Biochemist: How does a binder grip a surface where greasy helical patches sit among charged side chains? The target is a DUF2294 family protein from an Actinomycetes bacterium.

The target sequence: MASDSKSRDDMRMRICDAVVGAMRDATGRGPTGARCTIDRDVVYVYLQDGLSSAERTLVERGRGAAVLTLRRTYQDAARNDMTRAVTAITGREVRAFMSADHVDPDCSVEVFVLGDRLAADAD

The starting minibinder: RRKRDDDFVVNLDSGGDESGIRRISPEDQRRAKRAFRRMLRELRKLEEERGVNGADDIAEVKRQMERWKRNYPVRESQ

Predicted starting complex, target first:
């Protein structure tokens, strides 16, 4: 197997793990599915199965708006940890962070727009 | 995949920074408290309106709120 392909797979896995970890720190429970795609300057992390039991109850009973409000709070809290990790893994600054949450189906996306490479001081 | 095996991953979970504490502004804390209170209010409405036993879910949200306060304490202002 080509070492360059393995290195890219390793990077995507590290990004997924860092994003899941940041969400676990924020919520006490991380999503159970994660997949990362890197398209030139844009990193997409697709997350699945992130709702807690209480959140699922509210969604199932038509009260998903409260869940989305809380999820925005978690995303805001996790933003700095996620962007720092993406910079450390990619060696590039994060120019923009975008997120969106959906409750049924239970999925979300974290999007990082990359900028210039950090020189020798990239972590 | 490899969620429990994080030996080769940037360790950001459980406080991977120097202090293990992620201080937030008072404004961010107020926003978080409002979001948690909204969750509790909606769960209590379900109990009242539908006869749903929400005790476990309410306890879960309360535990999450307490966890939040421990892990995201307010940044000290002057």
């Amino acid at each position: 197997m080509a070492s360059d392909s393995k290195s890219r797979d390793d990077m995507r896995m590290r990004i997924c793990d860092a994003v899941v970890g940041a969400m676990r720190d924020a919520t006490g429970r991380g999503p159970t599915g994660a997949r990362c795609t890197i398209d030139r300057d844009v990193v997409y992390v697709y997350l699945q199965d992130g709702l807690s039991s209480a959140e699922r109850t509210l969604v199932e009973r038509g009260r998903g708006a409260a869940v989305l409000t809380l999820r925005r709070t978690y995303q805001d809290a996790a933003r700095n940890d996620m962007t720092r990790a993406v910079t450390a893994i990619t060696g590039r600054e994060v120019r923009a962070f975008m997120s969106a949450d959906h409750v049924d189906p239970d999925c979300s996306v974290e999007v990082f727009v990359l900028g210039d490479r950090l020189a020798a001081d990239a972590d | 995949r490899r969620k429990r095996d994080d030996d080769f991953v940037v360790n950001l979970d459980s406080g991977g920074d120097e202090s293990g504490i992620r201080r937030i502004s008072p404004e961010d804390q107020r926003r978080a408290k409002r979001a948690f209170r909204r969750m509790l209010r909606e769960l209590r409405k379900l109990e009242e309106e539908r006869g749903v036993n929400g005790a476990d879910d309410i306890a879960e949200v309360k535990r999450q709120m307490e966890r939040w306060k421990r892990n995201y304490p307010v940044r000290e202002s002057q």

Structural biologist: It must cover nonpolar groups while finding partners for nearby charges. The starting binder lays two helices across target residues including Leu58, Leu70 and Tyr74, with Arg63 and Asp25 alongside. All structures and binding verdicts here come from computation, not experiment. Each candidate alters the parent sequence, the best binder so far.

Biochemist: Take Lys3 to Asn, Asp13 to Met, Glu49 to Arg and Asp57 to Gln.

Structural biologist: Lys3 and Asp13 lack steady contacts. Glu49 pairs with target Arg63, and Asp57 hydrogen-bonds to target Ser53 and Thr57. The modelled interface deteriorates sharply, leaving no reliable placement. Arginine facing arginine may be repulsive.

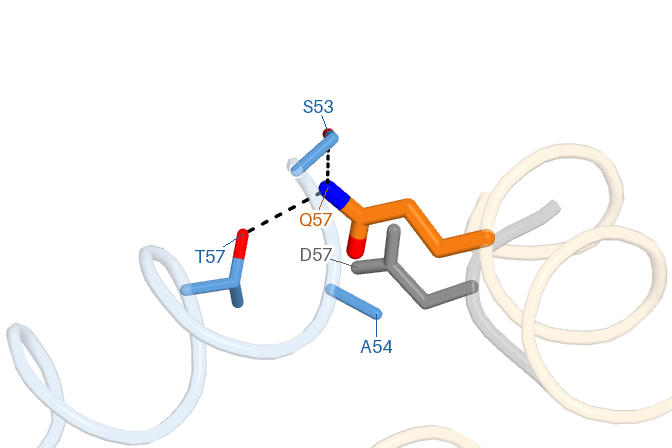
Asp57 to Gln near Ser53 and Thr57, with the old side chain gray, the new orange and target residues blue. Only one of the repeated predictions is pictured each time, with dashes for its possible hydrogen bonds; a bond that most other predictions lack is treated as absent in the text.

Biochemist: What about Lys3 to Gln, Arg4 to Ser and Tyr72 to Phe?

Structural biologist: Only Tyr72 has steady contacts, against target Ala26 and Ala77. The modelled interaction gets much weaker. Phe72 keeps those and adds target Asp25, whose backbone hydrogen bond passes from binder Arg67 to Asn71 as the binder shifts. These contacts don't explain the loss.

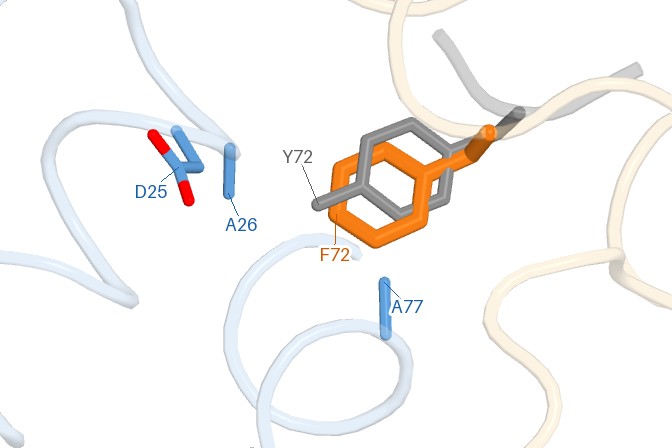
Tyr72 to Phe beside target Asp25, Ala26 and Ala77.

Biochemist: And Glu42 to Asp, Leu46 to Arg and Glu60 to Val?

Structural biologist: Glu42 pairs with target Arg63, Leu46 lies against target Arg61 and Arg63, and Glu60 hydrogen-bonds to the target backbone at Ser53 and Ala54. The modelled interface deteriorates badly, with no dependable pose. Arg46 would crowd positive charges together, and valine's side chain cannot hydrogen-bond.

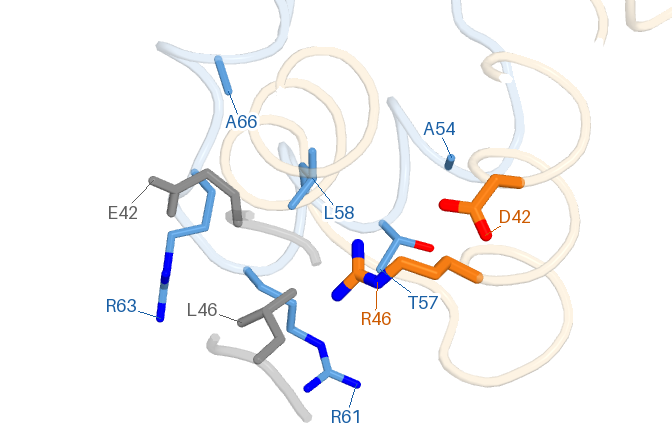
Leu46 to Arg and Glu42 to Asp, overlaid on the parent pose near target Arg61 and Arg63.

Biochemist: How about Asp5 to Asn, Leu12 to Pro and Arg50 to Glu?

Structural biologist: Leu12 grazes target Ala18; the others have no steady partner. The modelled interface improves, and this becomes the parent sequence. Glu50 forms salt bridges with target Arg61 and Arg63, while Asn5 and Pro12 make no lasting contact. Charge matching probably helps, though the change isn't isolated. The binder shifts, and its Asn71 replaces Arg67 at the target's Asp25 backbone.

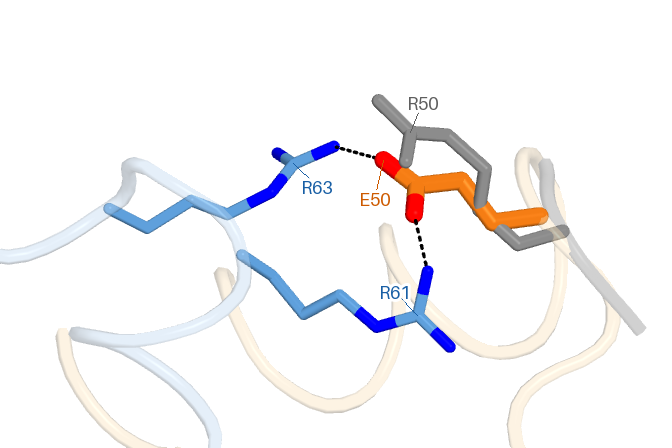
Arg50 to Glu beside target Arg61 and Arg63.

Biochemist: Consider Val9 to Asp, Ser14 to Pro, Arg31 to Gln and Gln64 to Asp.

Structural biologist: Val9 and Ser14 lack steady partners, Arg31 brushes target Thr73, and Gln64 now hydrogen-bonds to target Ser52 and Tyr74. The modelled interaction gets stronger, so all these changes enter the parent sequence. The pose adjusts, and only Asp64 among them engages the target, pairing with Arg29. That salt bridge plausibly outweighs the lost hydrogen bonds, although the other changes may contribute.

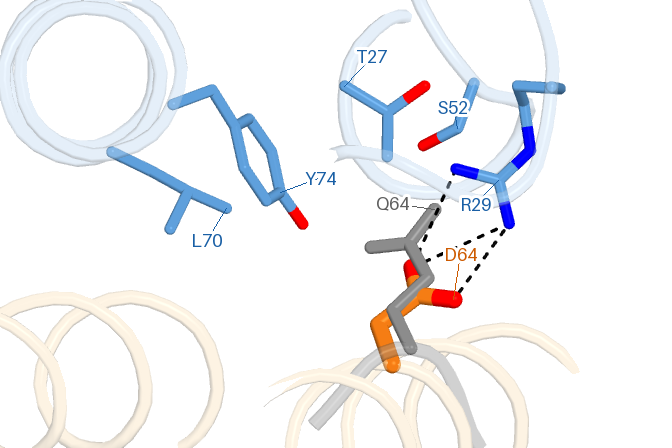
Gln64 to Asp near target Arg29, Ser52 and Tyr74.

Biochemist: What follows from Phe36 to Met, Asp57 to Gln, Glu60 to Asn and Asp64 to Tyr?

Structural biologist: On the target, Phe36 covers Leu70 and Tyr74, Asp57 and Glu60 hydrogen-bond around Ser53, and Asp64 pairs with Arg29. The modelled interface deteriorates greatly. Gln57 keeps similar partners and Tyr64 bonds to the target backbone from Ala26 to Gly28, but the salt bridge disappears, Asn60 disengages and Met36 scarcely reaches its patch. In the shifted pose, binder Asp28 also approaches target Asp76. Looser packing and poorer charge matching probably combine.

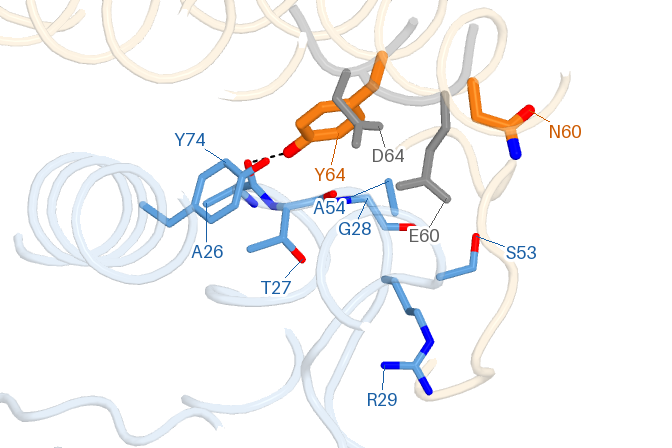
Asp64 to Tyr and Glu60 to Asn near target Gly28, Arg29 and Ser53.

Biochemist: And Arg22 to Ile, Lys45 to Pro and Glu60 to Pro?

Structural biologist: Arg22 pairs with target Asp25 and Asp81, Lys45 skims target Arg63, and Glu60 bonds to target Ser52, Ser53 and Ala54. The modelled interaction gets far weaker, and no credible pose emerges. Isoleucine cannot form salt bridges, and the prolines may disrupt both helices.

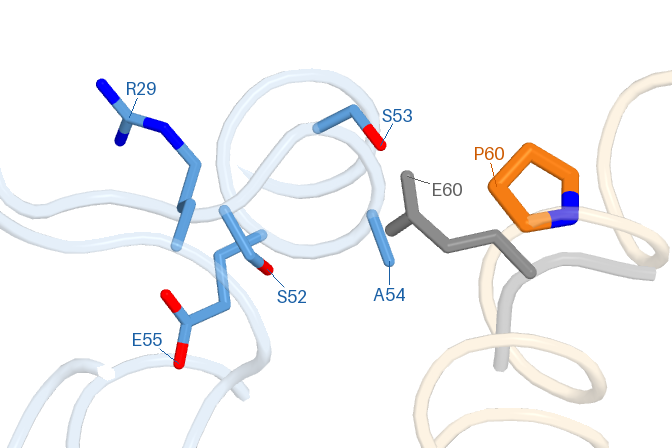
Glu60 to Pro near target Ser52, Ser53 and Ala54.

Biochemist: What about Ala32 to Arg, Arg38 to Leu and Glu50 to Asp?

Structural biologist: Ala32 grazes target Thr73. Arg38 rests on target Ala65 and Ala66 and hydrogen-bonds to Thr69, while Glu50 bridges target Arg61 and Arg63. The modelled interface deteriorates markedly. With the pose shifted, Arg32 meets Thr73 but binder Trp68 leaves it. Leu38 loses the hydrogen bond, and Asp50 retains only Arg61, suggesting that reach matters alongside charge.

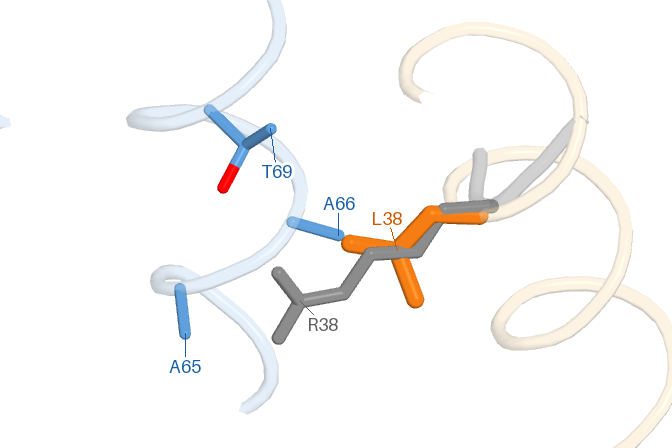
Arg38 to Leu beside target Ala65, Ala66 and Thr69.

Biochemist: Take Glu42 to Ser, Leu46 to Phe, Glu49 to Asp and Asp64 to Glu.

Structural biologist: Glu42, Leu46 and Glu49 surround target Arg63, and Asp64 pairs with target Arg29. The modelled interaction gets much weaker, with the binder's placement uncertain. Serine removes a charge, while the other changes alter size, possibly spoiling the fit around these arginines.

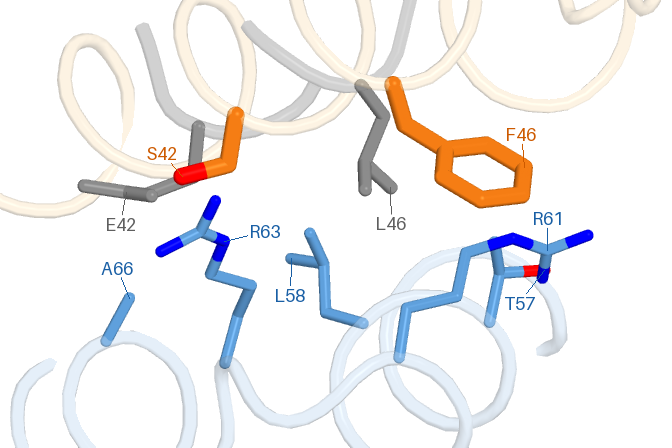
Leu46 to Phe and Glu42 to Ser near target Leu58, Arg61 and Arg63.

Biochemist: How do Phe36 to Trp, Leu43 to Gln, Lys45 to Ser and Leu46 to Met fare?

Structural biologist: On the target, Phe36 covers Leu70 and Tyr74, Leu43 meets Leu58, Lys45 skims Arg63, and Leu46 touches Arg61 and Arg63. The modelled interface deteriorates substantially. Trp36 keeps its partners, Met46 spreads further, and Gln43 and Ser45 hydrogen-bond to target Ala54 and Arg63 respectively. However, the pose shifts, separating binder Met39 from target Glu55 and binder Asp57 from target Ser53. Polar glutamine against Leu58 may cost more than its new bond repays.

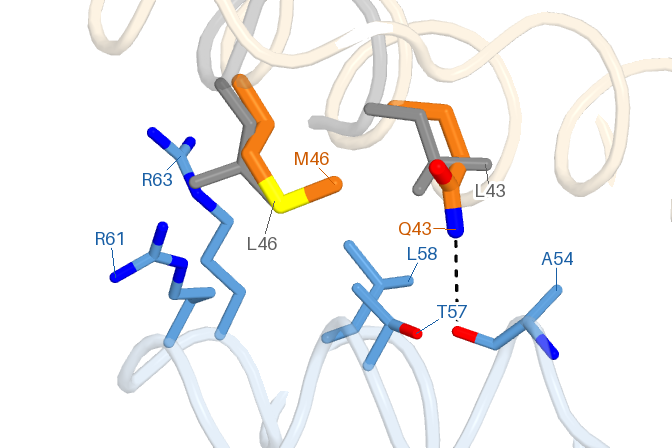
Leu46 to Met and Leu43 to Gln near target Ala54, Leu58 and Arg61.

Biochemist: And Leu43 to Gln, Lys45 to Glu, Asp57 to Ser and Tyr72 to Leu?

Structural biologist: Their target partners are Leu58 for Leu43, Arg63 faintly for Lys45, Ser53 and Thr57 for Asp57, and Ala26 and Ala77 for Tyr72. The modelled interaction gets far weaker, without a trustworthy pose. Glu45 looks complementary to Arg63, but losing nonpolar cover and an aromatic ring may outweigh that.

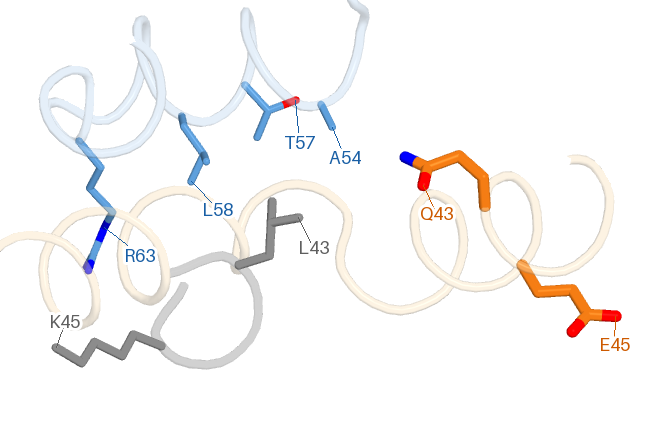
Leu43 to Gln and Lys45 to Glu, overlaid on the parent pose near target Leu58 and Arg63.

Biochemist: What about Asp7 to Ser, Phe8 to Val and Tyr72 to Phe?

Structural biologist: Asp7 and Phe8 lack steady contacts; Tyr72 lies against target Ala26 and Ala77. The modelled interface is essentially unchanged, and the parent sequence stays. Phe72 preserves that packing, so the hydroxyl seems dispensable here. The earlier Phe72 candidate may have suffered from its accompanying changes or different parent.

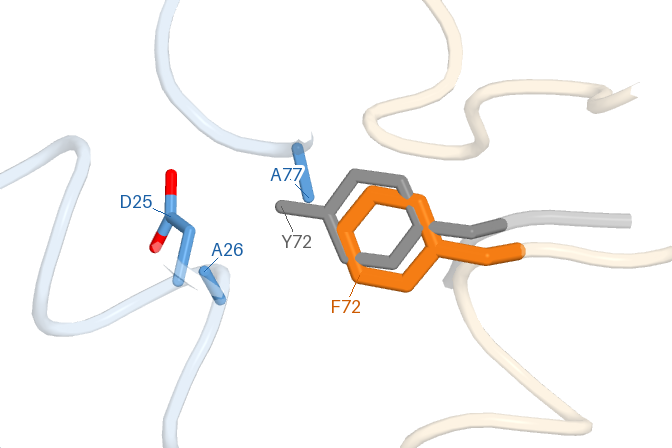
Tyr72 to Phe near target Ala26 and Ala77.

Biochemist: Consider Ala35 to Val, Phe36 to Leu, Met39 to Asp and Leu46 to Ile.

Structural biologist: Ala35, Phe36 and Met39 converge on target Leu70, with Met39 also reaching target Leu58, Ala66 and Val67. Leu46 touches target Arg61 and Arg63. The modelled interface deteriorates severely, and no convincing arrangement remains. Asp39 is the likeliest cause, putting negative charge into a greasy patch beside target Glu55.

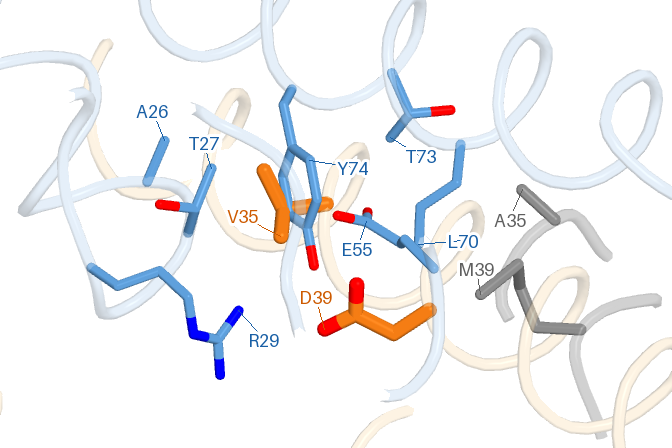
Met39 to Asp and Ala35 to Val, overlaid on the parent pose near target Glu55 and Leu70.

Biochemist: And Leu43 to Asn, Val61 to Ala and Asp64 to Thr?

Structural biologist: Leu43 meets target Leu58, Val61 brushes target Ala54, and Asp64 pairs with target Arg29. The modelled interaction gets much weaker, leaving the pose unresolved. Sacrificing both a hydrophobic contact and a salt bridge could account for it.

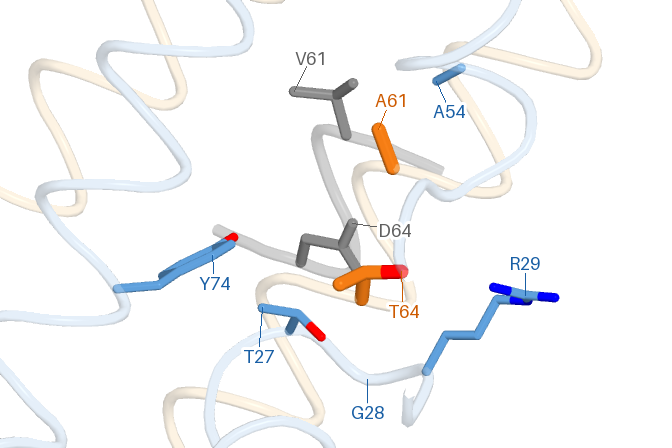
Asp64 to Thr and Val61 to Ala near target Arg29 and Ala54.

Biochemist: What happens with Leu43 to Lys, Val52 to Thr and Glu60 to Leu?

Structural biologist: Leu43 covers target Leu58, Val52 grazes target Arg61, and Glu60 bonds to target Ser52 through Ala54. The modelled interface deteriorates steeply, with no secure placement. The chemistry appears reversed: charge where the target is greasy, and hydrocarbon where it offers hydrogen bonds.

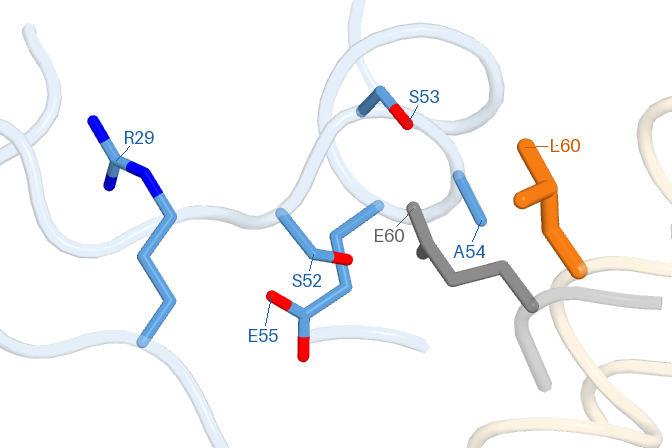
Glu60 to Leu near target Ser52, Ser53 and Ala54.

Biochemist: How about Ala32 to Asn, Leu43 to Asn, Glu50 to Ser and Tyr72 to Trp?

Structural biologist: On the target, Ala32 skims Thr73, Leu43 meets Leu58, Glu50 bridges Arg61 and Arg63, and Tyr72 touches Ala26 and Ala77. The modelled interaction gets far weaker, and the pose is unreliable. Ser50 forfeits the salt bridges and position 43 again turns polar, so tryptophan's bulk need not be responsible.

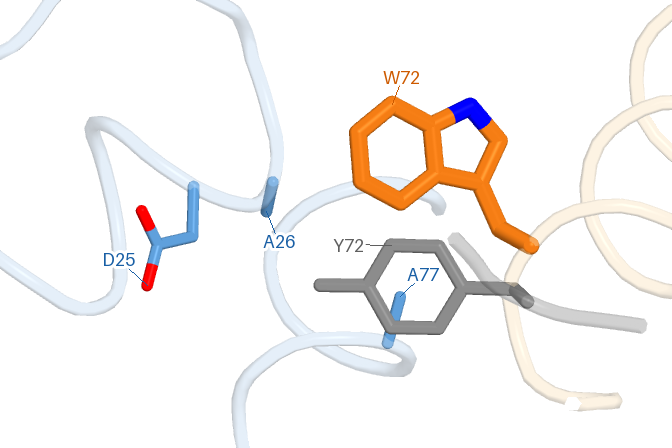
Tyr72 to Trp beside target Asp25, Ala26 and Ala77.

Biochemist: And Ala35 to Tyr, Lys45 to Phe, Asp57 to Glu and Glu60 to Arg?

Structural biologist: Ala35 sits against target Thr69 and Leu70, Lys45 skims target Arg63, and Asp57 and Glu60 bond around target Ser53. The modelled interface deteriorates heavily, with no well-defined pose. Tyrosine may not fit alanine's space, and arginine is poorly suited to replace a hydrogen-bond acceptor.

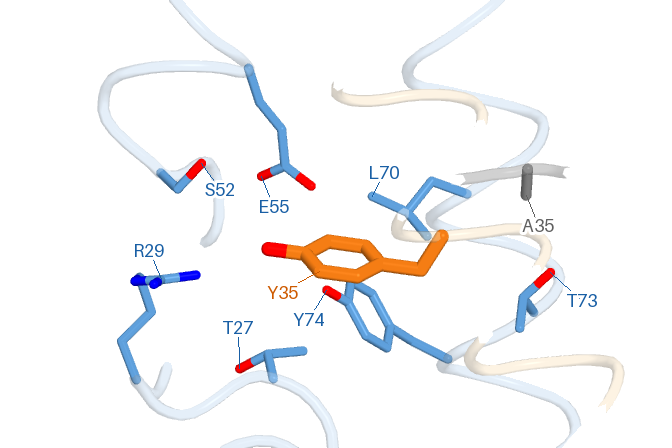
Ala35 to Tyr, overlaid on the parent pose near target Leu70, Thr73 and Tyr74.

Biochemist: Which sequence comes out best?

Structural biologist: The one carrying Asn5, Asp9, Pro12, Pro14, Gln31, Glu50 and Asp64. Its modelled interaction is much stronger than the starting binder's, and its pose is confidently predicted.

Its sequence: RRKRNDDFDVNPDPGGDESGIRRISPEDQRQAKRAFRRMLRELRKLEEEEGVNGADDIAEVKRDMERWKRNYPVRESQ

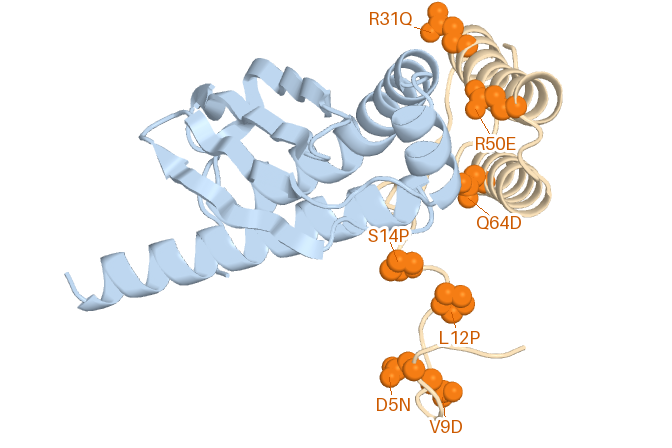
The final complex, target pale blue and binder pale orange, with side chains differing from the start as orange spheres.

Biochemist: So what does this target want?

Structural biologist: The predictions favor a nonpolar centre: small Ala35, aromatic Phe36, and hydrophobic Met39 and Leu43 over the target's Leu58, Leu70 and Tyr74. Binder Trp68 and a tyrosine or phenylalanine at 72 extend that cover to target Ala77.

Around it, they favor matched charges: Glu42, Glu49 and Glu50, with Leu46 packed among them, at the target's Arg61 and Arg63 patch; Asp64 facing target Arg29; and Arg22 facing target Asp25 and Asp81. Binder Asp57 and Glu60 supply hydrogen bonds around target Ser53, as Arg38 does at target Thr69.

They argue against polar residues at binder positions 39 and 43, positive charge facing the arginines, shortened glutamates, bulk at 35 and prolines within the helices. Because changes always come in groups, these preferences remain inferences.